# Substitutions in a minibinder against TonB

A methionine on one of the target's helices offered a flexible, nonpolar side chain in a site otherwise rich in arginine and lysine. The target was the energy transducer TonB, and the binder was an 80-residue helical miniprotein. Nothing was measured: all structures and binding outcomes came from computation.

Target sequence: MPAGKIKLVETSEPEVEEEVASIREVTVPKRKISLSTSKSKKTESKPLISLSGPLAKRKIVKKYSPRYPAWALREGAEGTVSLKFWVSTDGHVKSNIVILKSSGYPELDRAAINALKMWIFEPGSKEEWGILTVIFQLI

Starting binder: SVRARFEAKMRLYLERGKAVTTEDELDRLLDDMMMTYFDLMDEFEQENPEETGAAIEEMREMYDAMNADYEYIYRDFKRR

This is the structural model for those sequences.
Amino acid sequence: MPAGKIKLVETSEPEVEEEVASIREVTVPKRKISLSTSKSKKTESKPLISLSGPLAKRKIVKKYSPRYPAWALREGAEGTVSLKFWVSTDGHVKSNIVILKSSGYPELDRAAINALKMWIFEPGSKEEWGILTVIFQLI
Amino acid sequence: SVRARFEAKMRLYLERGKAVTTEDELDRLLDDMMMTYFDLMDEFEQENPEETGAAIEEMREMYDAMNADYEYIYRDFKRR
């Protein structure tokens, strides 16, 4: 019975009704590999990111970069997206993110939005807003 | 659940990645994987409109997992 039993993330399965896990192939994902570190070459054209507004003064606890889509790298697509967003008092980004300026490509806009949703800011005394500008450019 | 569908989809992309033979196929697979992830996250948010801390943490886990599988597929192809 050698190997094989890598830790699944499922270990955290509380009581959720995911039942799915009972199934067949639970790849419940062990993200076995620590990943692919952040140094992937596929992303050597990492977007440039800047933050403005009241939130610019608030400490960022965890930050995620958008991933440059493979087709965009291959086709040379570039653009800038600006997002207005709000952070709750416990530091998480609220889901009501507004696109102030689209990059011109829905996929780039979605990549920026999905990365921003994962950011964590230091908790604060009130909800605050900020503007994130993400520049997708090829270097 | 959305989490269960996410896990099943990621497994499917991992398997499809083994069969990819050209860079065009790789790019299309990876882009489709990202689009699928985005659609699932939209659904997840519709099911969790209250934005609880647990729901947000679950989204972070799925994001990290998607990026891990993306990098694995890419690197596995480049090693061939």

That methionine, TonB M118, met M59, R60 and Y63 on the binder's third helix. On the binder's second helix, F38 rested against TonB R110, A111 and N114, while acidic side chains paired with TonB R74, R110 and K117. Each mutant was built on the best design so far and compared with it.

## M10F, D64N and R75T

Modeling suggested that the binder retained its affinity with M10F, D64N and R75T. Binder positions 10 and 75 had no steady target contact with either side chain, and position 64 only grazed TonB Y64. The pose differed, but the substitutions were not kept.

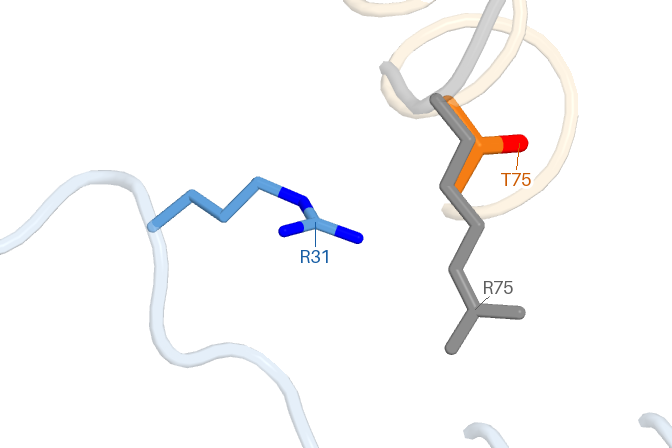
R75T near TonB R31, with the old side chain gray, the new one orange and target residues blue. Here and below, any dashes link polar atoms that lie close in one sampled model; a bond that most other predictions lack is treated as absent in the text.

## Y37W

With Y37W, binding was predicted to be far better. The tyrosine on helix 2 had only brushed TonB N114; in a different pose, the tryptophan brushed both N114 and M118. The larger ring may have offered the methionine more nonpolar surface, although such light contacts did not fully explain the gain. This mutant became the best design so far.

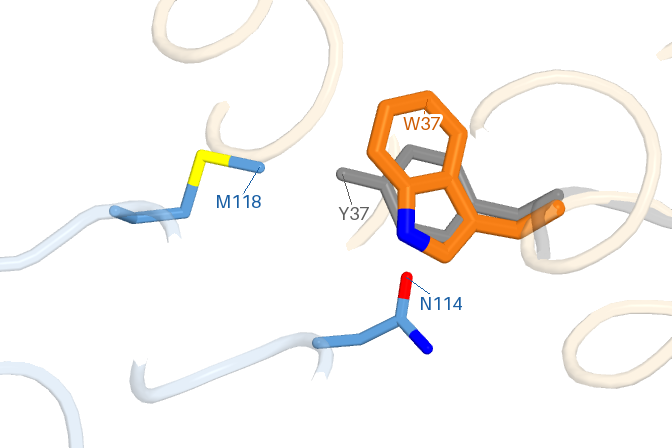
Y37W beside TonB N114 and M118.

## K9N and E51R

The computed change in binding for K9N with E51R was an increase. Binder position 9 had no steady contact either way. In the loop, E51 had hydrogen-bonded to TonB S95, whereas R51 lay against S95 and bonded to the backbone of V93. The pose shifted, and binder M41 lost its packing on TonB M118. Arginine's reach toward backbone carbonyls plausibly helped, though neither substitution was tested alone. Both were carried forward.

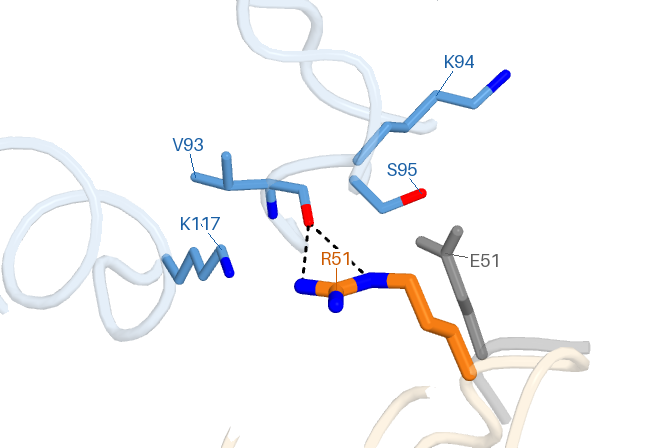
E51R with TonB V93, K94, S95 and K117.

## E23Q

Judged against the best design so far, the E23Q mutant's predicted hold was neither firmer nor looser. The pose shifted, but neither glutamate nor glutamine at this helix 2 position steadily touched the target, so the charge apparently mattered little. E23 stayed.

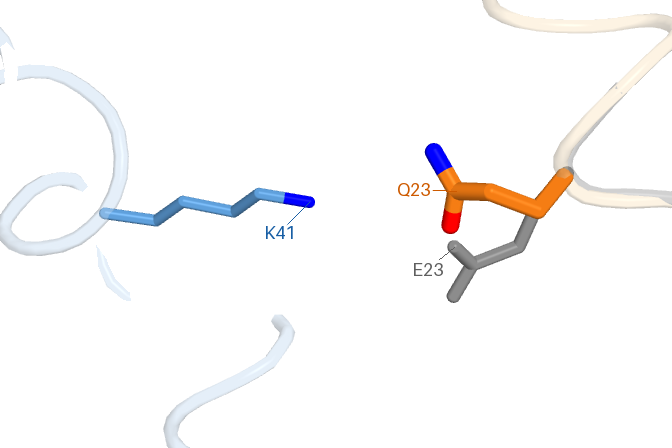
E23Q near TonB K41.

## M59I and E71Q

M59I with E71Q seemed to diminish predicted affinity greatly. On helix 3, M59 had packed against TonB M118, and E71 had formed a salt bridge with TonB R67. The mutant could not be placed reliably, leaving its contacts unknown. Branched isoleucine may have fitted poorly, or the lost charge may have mattered. Both were discarded.

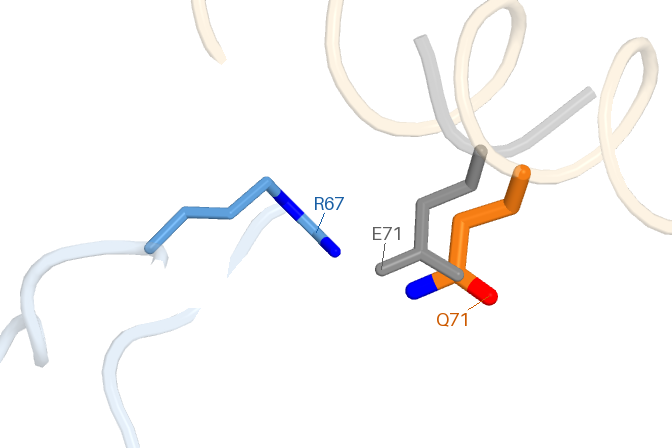
E71Q and TonB R67.

## M41I, D42E and R60Q

Modeling suggested that the binder gained affinity from M41I, D42E and R60Q. I41 packed against TonB N114, which M41 had only skimmed. The longer E42 kept the salt bridge to TonB R110 and added a hydrogen bond to N114. Q60 preserved the arginine's contacts with TonB Y64 and M118, including the backbone hydrogen bond to M118, but gave up H92 and I120.

As the pose shifted, binder M34 gained packing on TonB P69, W37 settled against N114, and R51 made a backbone hydrogen bond with H92, while binder D64 lost its bond to TonB Y64. No single substitution could be credited, and all three were carried forward.

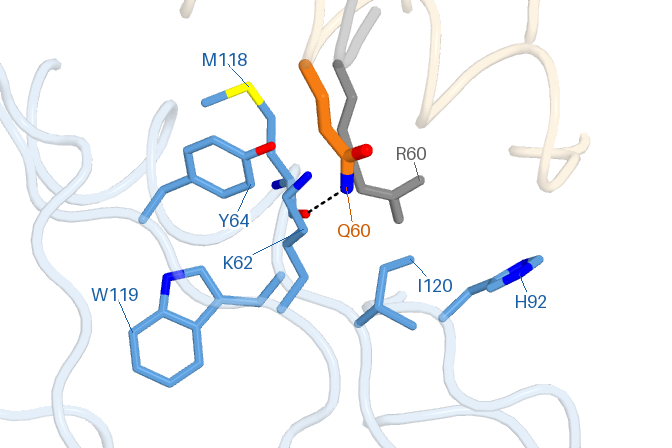
R60Q among TonB K62, Y64, H92, M118, W119 and I120.

## D27I, E42D and Y63H

With D27I, E42D and Y63H, binding was expected to be comparable. I27 traded a salt bridge to TonB R74 for packing against A70, W71 and R74. D42 still paired with TonB R110 but no longer bonded to N114. H63 kept the tyrosine's packing on TonB Y64 and M118 without its hydrogen bonds to the S65 and R67 backbone. The pose differed, and none of the substitutions was kept.

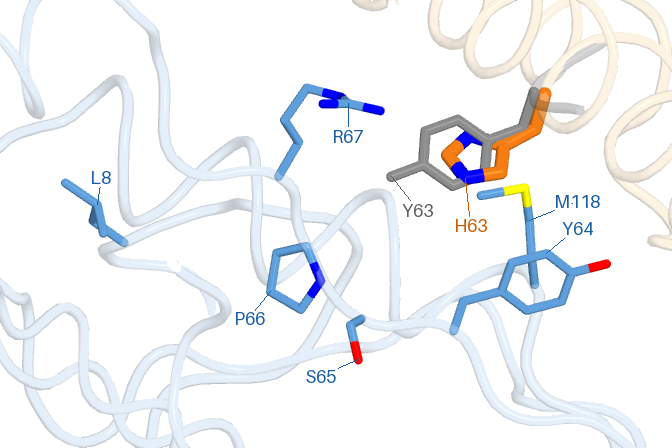
Y63H with TonB Y64, S65, P66, R67 and M118.

## D27I

The predicted change for D27I alone was negligible. Aspartate had touched TonB A70 and paired with R74; isoleucine lay against A70, W71 and R74. Added nonpolar contact apparently offset the missing salt bridge. D27 was retained.

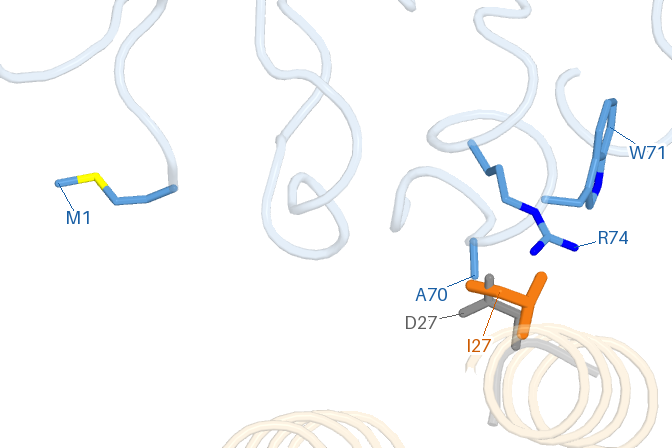
D27I beside TonB M1, A70, W71 and R74.

## L30W and Y63L

Against the best design so far, the computed hold of the L30W and Y63L mutant was far looser. L30 had made no steady target contact, while Y63 had packed on TonB Y64 and M118 and bonded to the target's backbone. No dependable pose emerged. Leucine may have been a poor replacement for a flat ring, or the bulky tryptophan may have crowded the interface. Neither was kept.

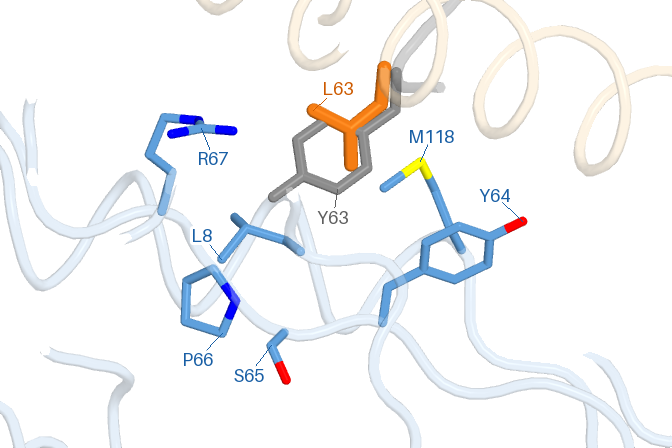
Y63L overlaid on the earlier pose, with TonB Y64, S65, P66, R67 and M118.

## Y63E and N67F

Y63E with N67F appeared to weaken modeled affinity sharply. Binder Y63 had packed on TonB Y64 and M118, and binder N67 had hydrogen-bonded to TonB R67. In a different pose, E63 bonded to TonB N114 and F67 lay on K117 and M118. Replacing a ring with a charge and an amide with a ring probably spoiled the original fit of helix 3. The pair was dropped.

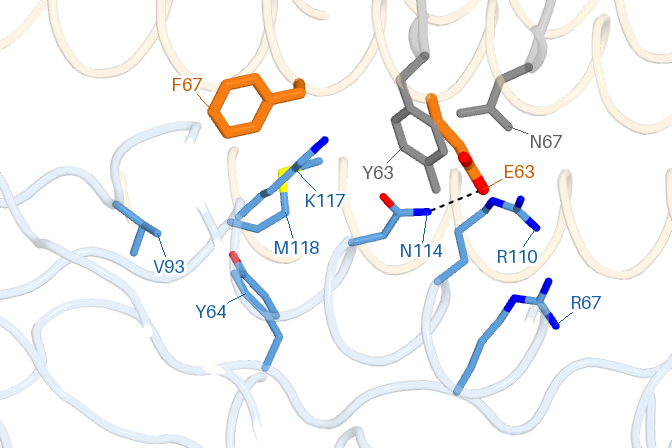
Y63E and N67F with TonB Y64, R67, N114, K117 and M118.

## D27I and Y63H

Modeling indicated that affinity was preserved with D27I and Y63H. I27 again exchanged its salt bridge for packing, and H63 lay on TonB Y64 and M118 without the tyrosine's hydrogen bonds. In the shifted pose, binder I41 gained contact with M118, while W37 lost N114 and M118, and I56 lost M118. Since D27I alone had been neutral, the ring at position 63 seemed more important than the hydroxyl. The pair was not adopted.

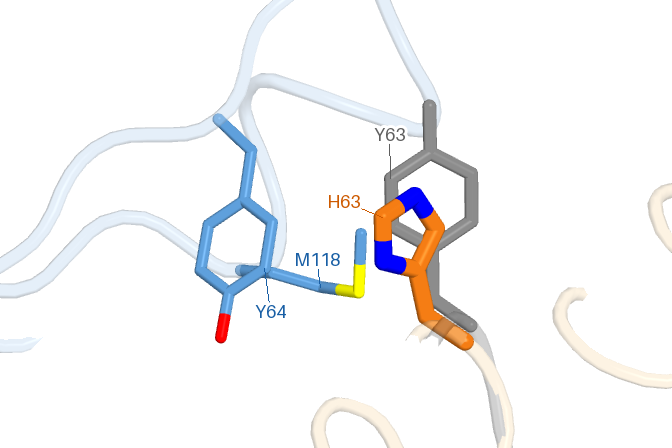
Y63H against TonB Y64 and M118.

## E23F, L26V and E45W

With E23F, L26V and E45W, binding was predicted to be far poorer. F23 gained a contact with TonB R74, and position 26 still had no steady partner. W45 packed on TonB I120, abandoning the glutamate's packing and salt bridge with K117. The pose shifted: binder D27 and D31 left TonB A70, although they picked up W71 and R110, respectively. Losing the K117 pairing was a plausible but unisolated cause. All three were discarded.

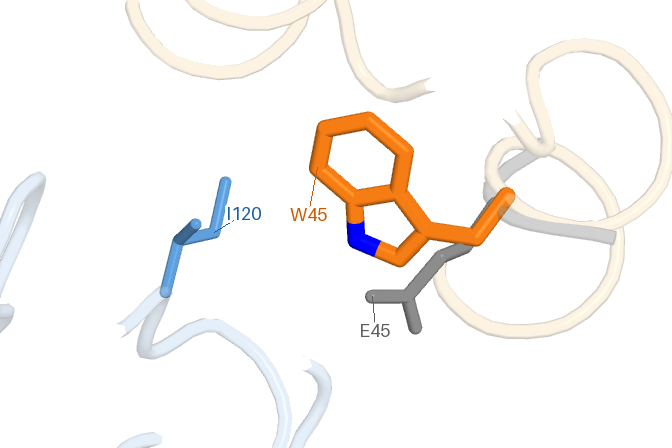
E45W beside TonB I120.

## I41M and N67E

The computed effect of I41M with N67E was essentially nil. M41 reached TonB K117 and M118 as well as N114, and binder E67 turned a hydrogen bond with TonB R67 into a salt bridge. As the pose shifted, binder M34 lost TonB P69, and W37 lost N114 and M118. Gains and losses may have canceled, and the pair was not kept.

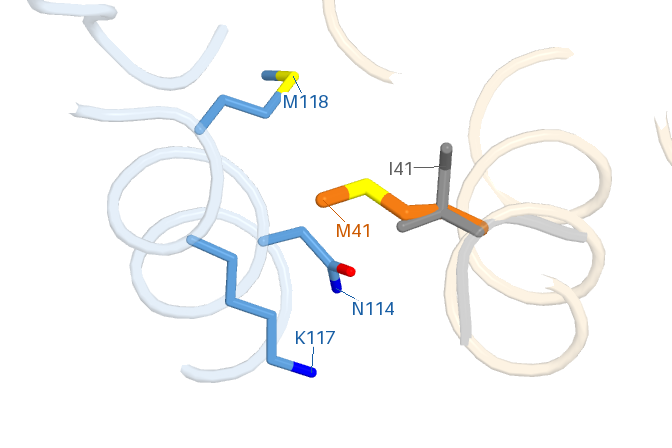
I41M with TonB N114, K117 and M118.

## D39Q and I56V

Relative to the best design so far, the D39Q and I56V mutant's predicted grip was much looser. D39 had paired with TonB R110, and I56 had nestled against H92, M118 and I120. The mutant's placement was too uncertain to assign contacts. Neutralizing the acid or shortening the nonpolar side chain could each have been responsible. Neither was carried forward.

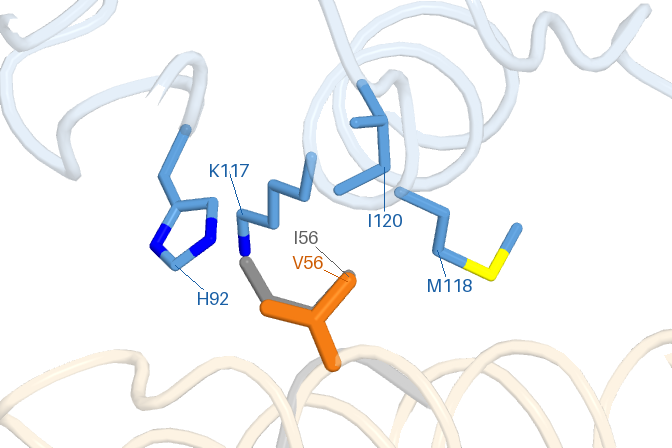
I56V overlaid on the earlier pose, with TonB H92, K117, M118 and I120.

## E47A

E47A seemed to leave predicted affinity intact. The pose shifted, but this helix 2 position had no steady target contact as either glutamate or alanine. E47 stayed.

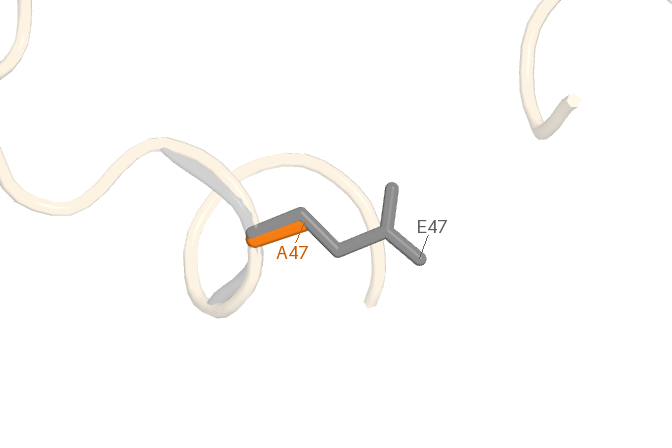
E47A, with no target residue close enough to draw.

## L30E

Modeling suggested that the binder lost affinity upon L30E. Unlike the leucine, E30 engaged the target, pairing with TonB R67 and touching A70. However, the pose shifted, binder Y63 lost its hydrogen bond to the R67 backbone, and binder Y70 lost its packing on R67. The new salt bridge apparently cost more than it supplied, and L30 was retained.

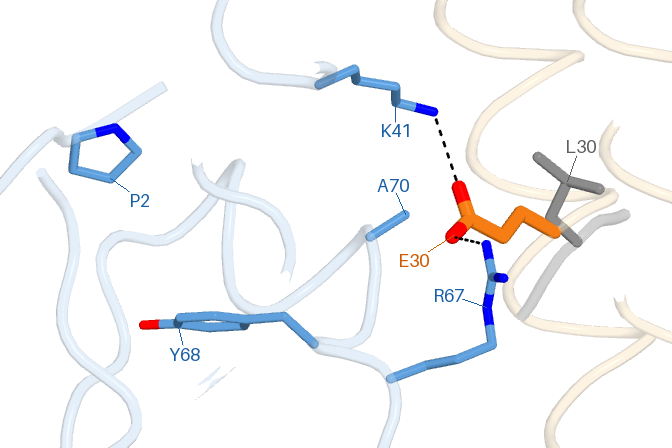
L30E with TonB P2, K41, R67, Y68 and A70.

## What TonB wants from a binder

The best design overall carried K9N, Y37W, M41I, D42E, E51R and R60Q. It had a confidently modeled interface and was predicted to bind far better than the starting design.

Final binder: SVRARFEANMRLYLERGKAVTTEDELDRLLDDMMMTWFDLIEEFEQENPERTGAAIEEMQEMYDAMNADYEYIYRDFKRR

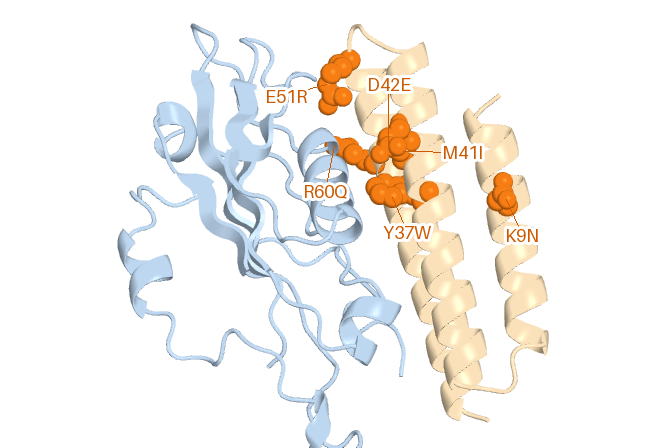
The final complex, with TonB pale blue, the binder pale orange and side chains that differ from the start as orange spheres.

The predictions favored nonpolar and aromatic side chains around TonB M118, supplied by binder W37, I56, M59 and Y63, with F38 and I41 against nearby N114. Tryptophan at 37 gave the only gain traceable to one substitution. Position 63 appeared to need a ring, either tyrosine or histidine, though its other replacements were never tested alone.

Around this patch, the favored design paired acids at binder positions 39 and 42 with TonB R110, and at 45 with K117. Binder D31, R51 and Q60 hydrogen-bonded to the target's backbone, and N67 and Y70 engaged TonB R67. Position 27 accepted aspartate or isoleucine, and position 41 appeared to accept isoleucine or methionine.

The predictions argued against glutamate at binder position 30 and, less directly, against combinations that removed the acids at 39, 45 or 71, trimmed I56, or replaced M59 or the ring at 63. A new contact was of little value when it disturbed those already in place.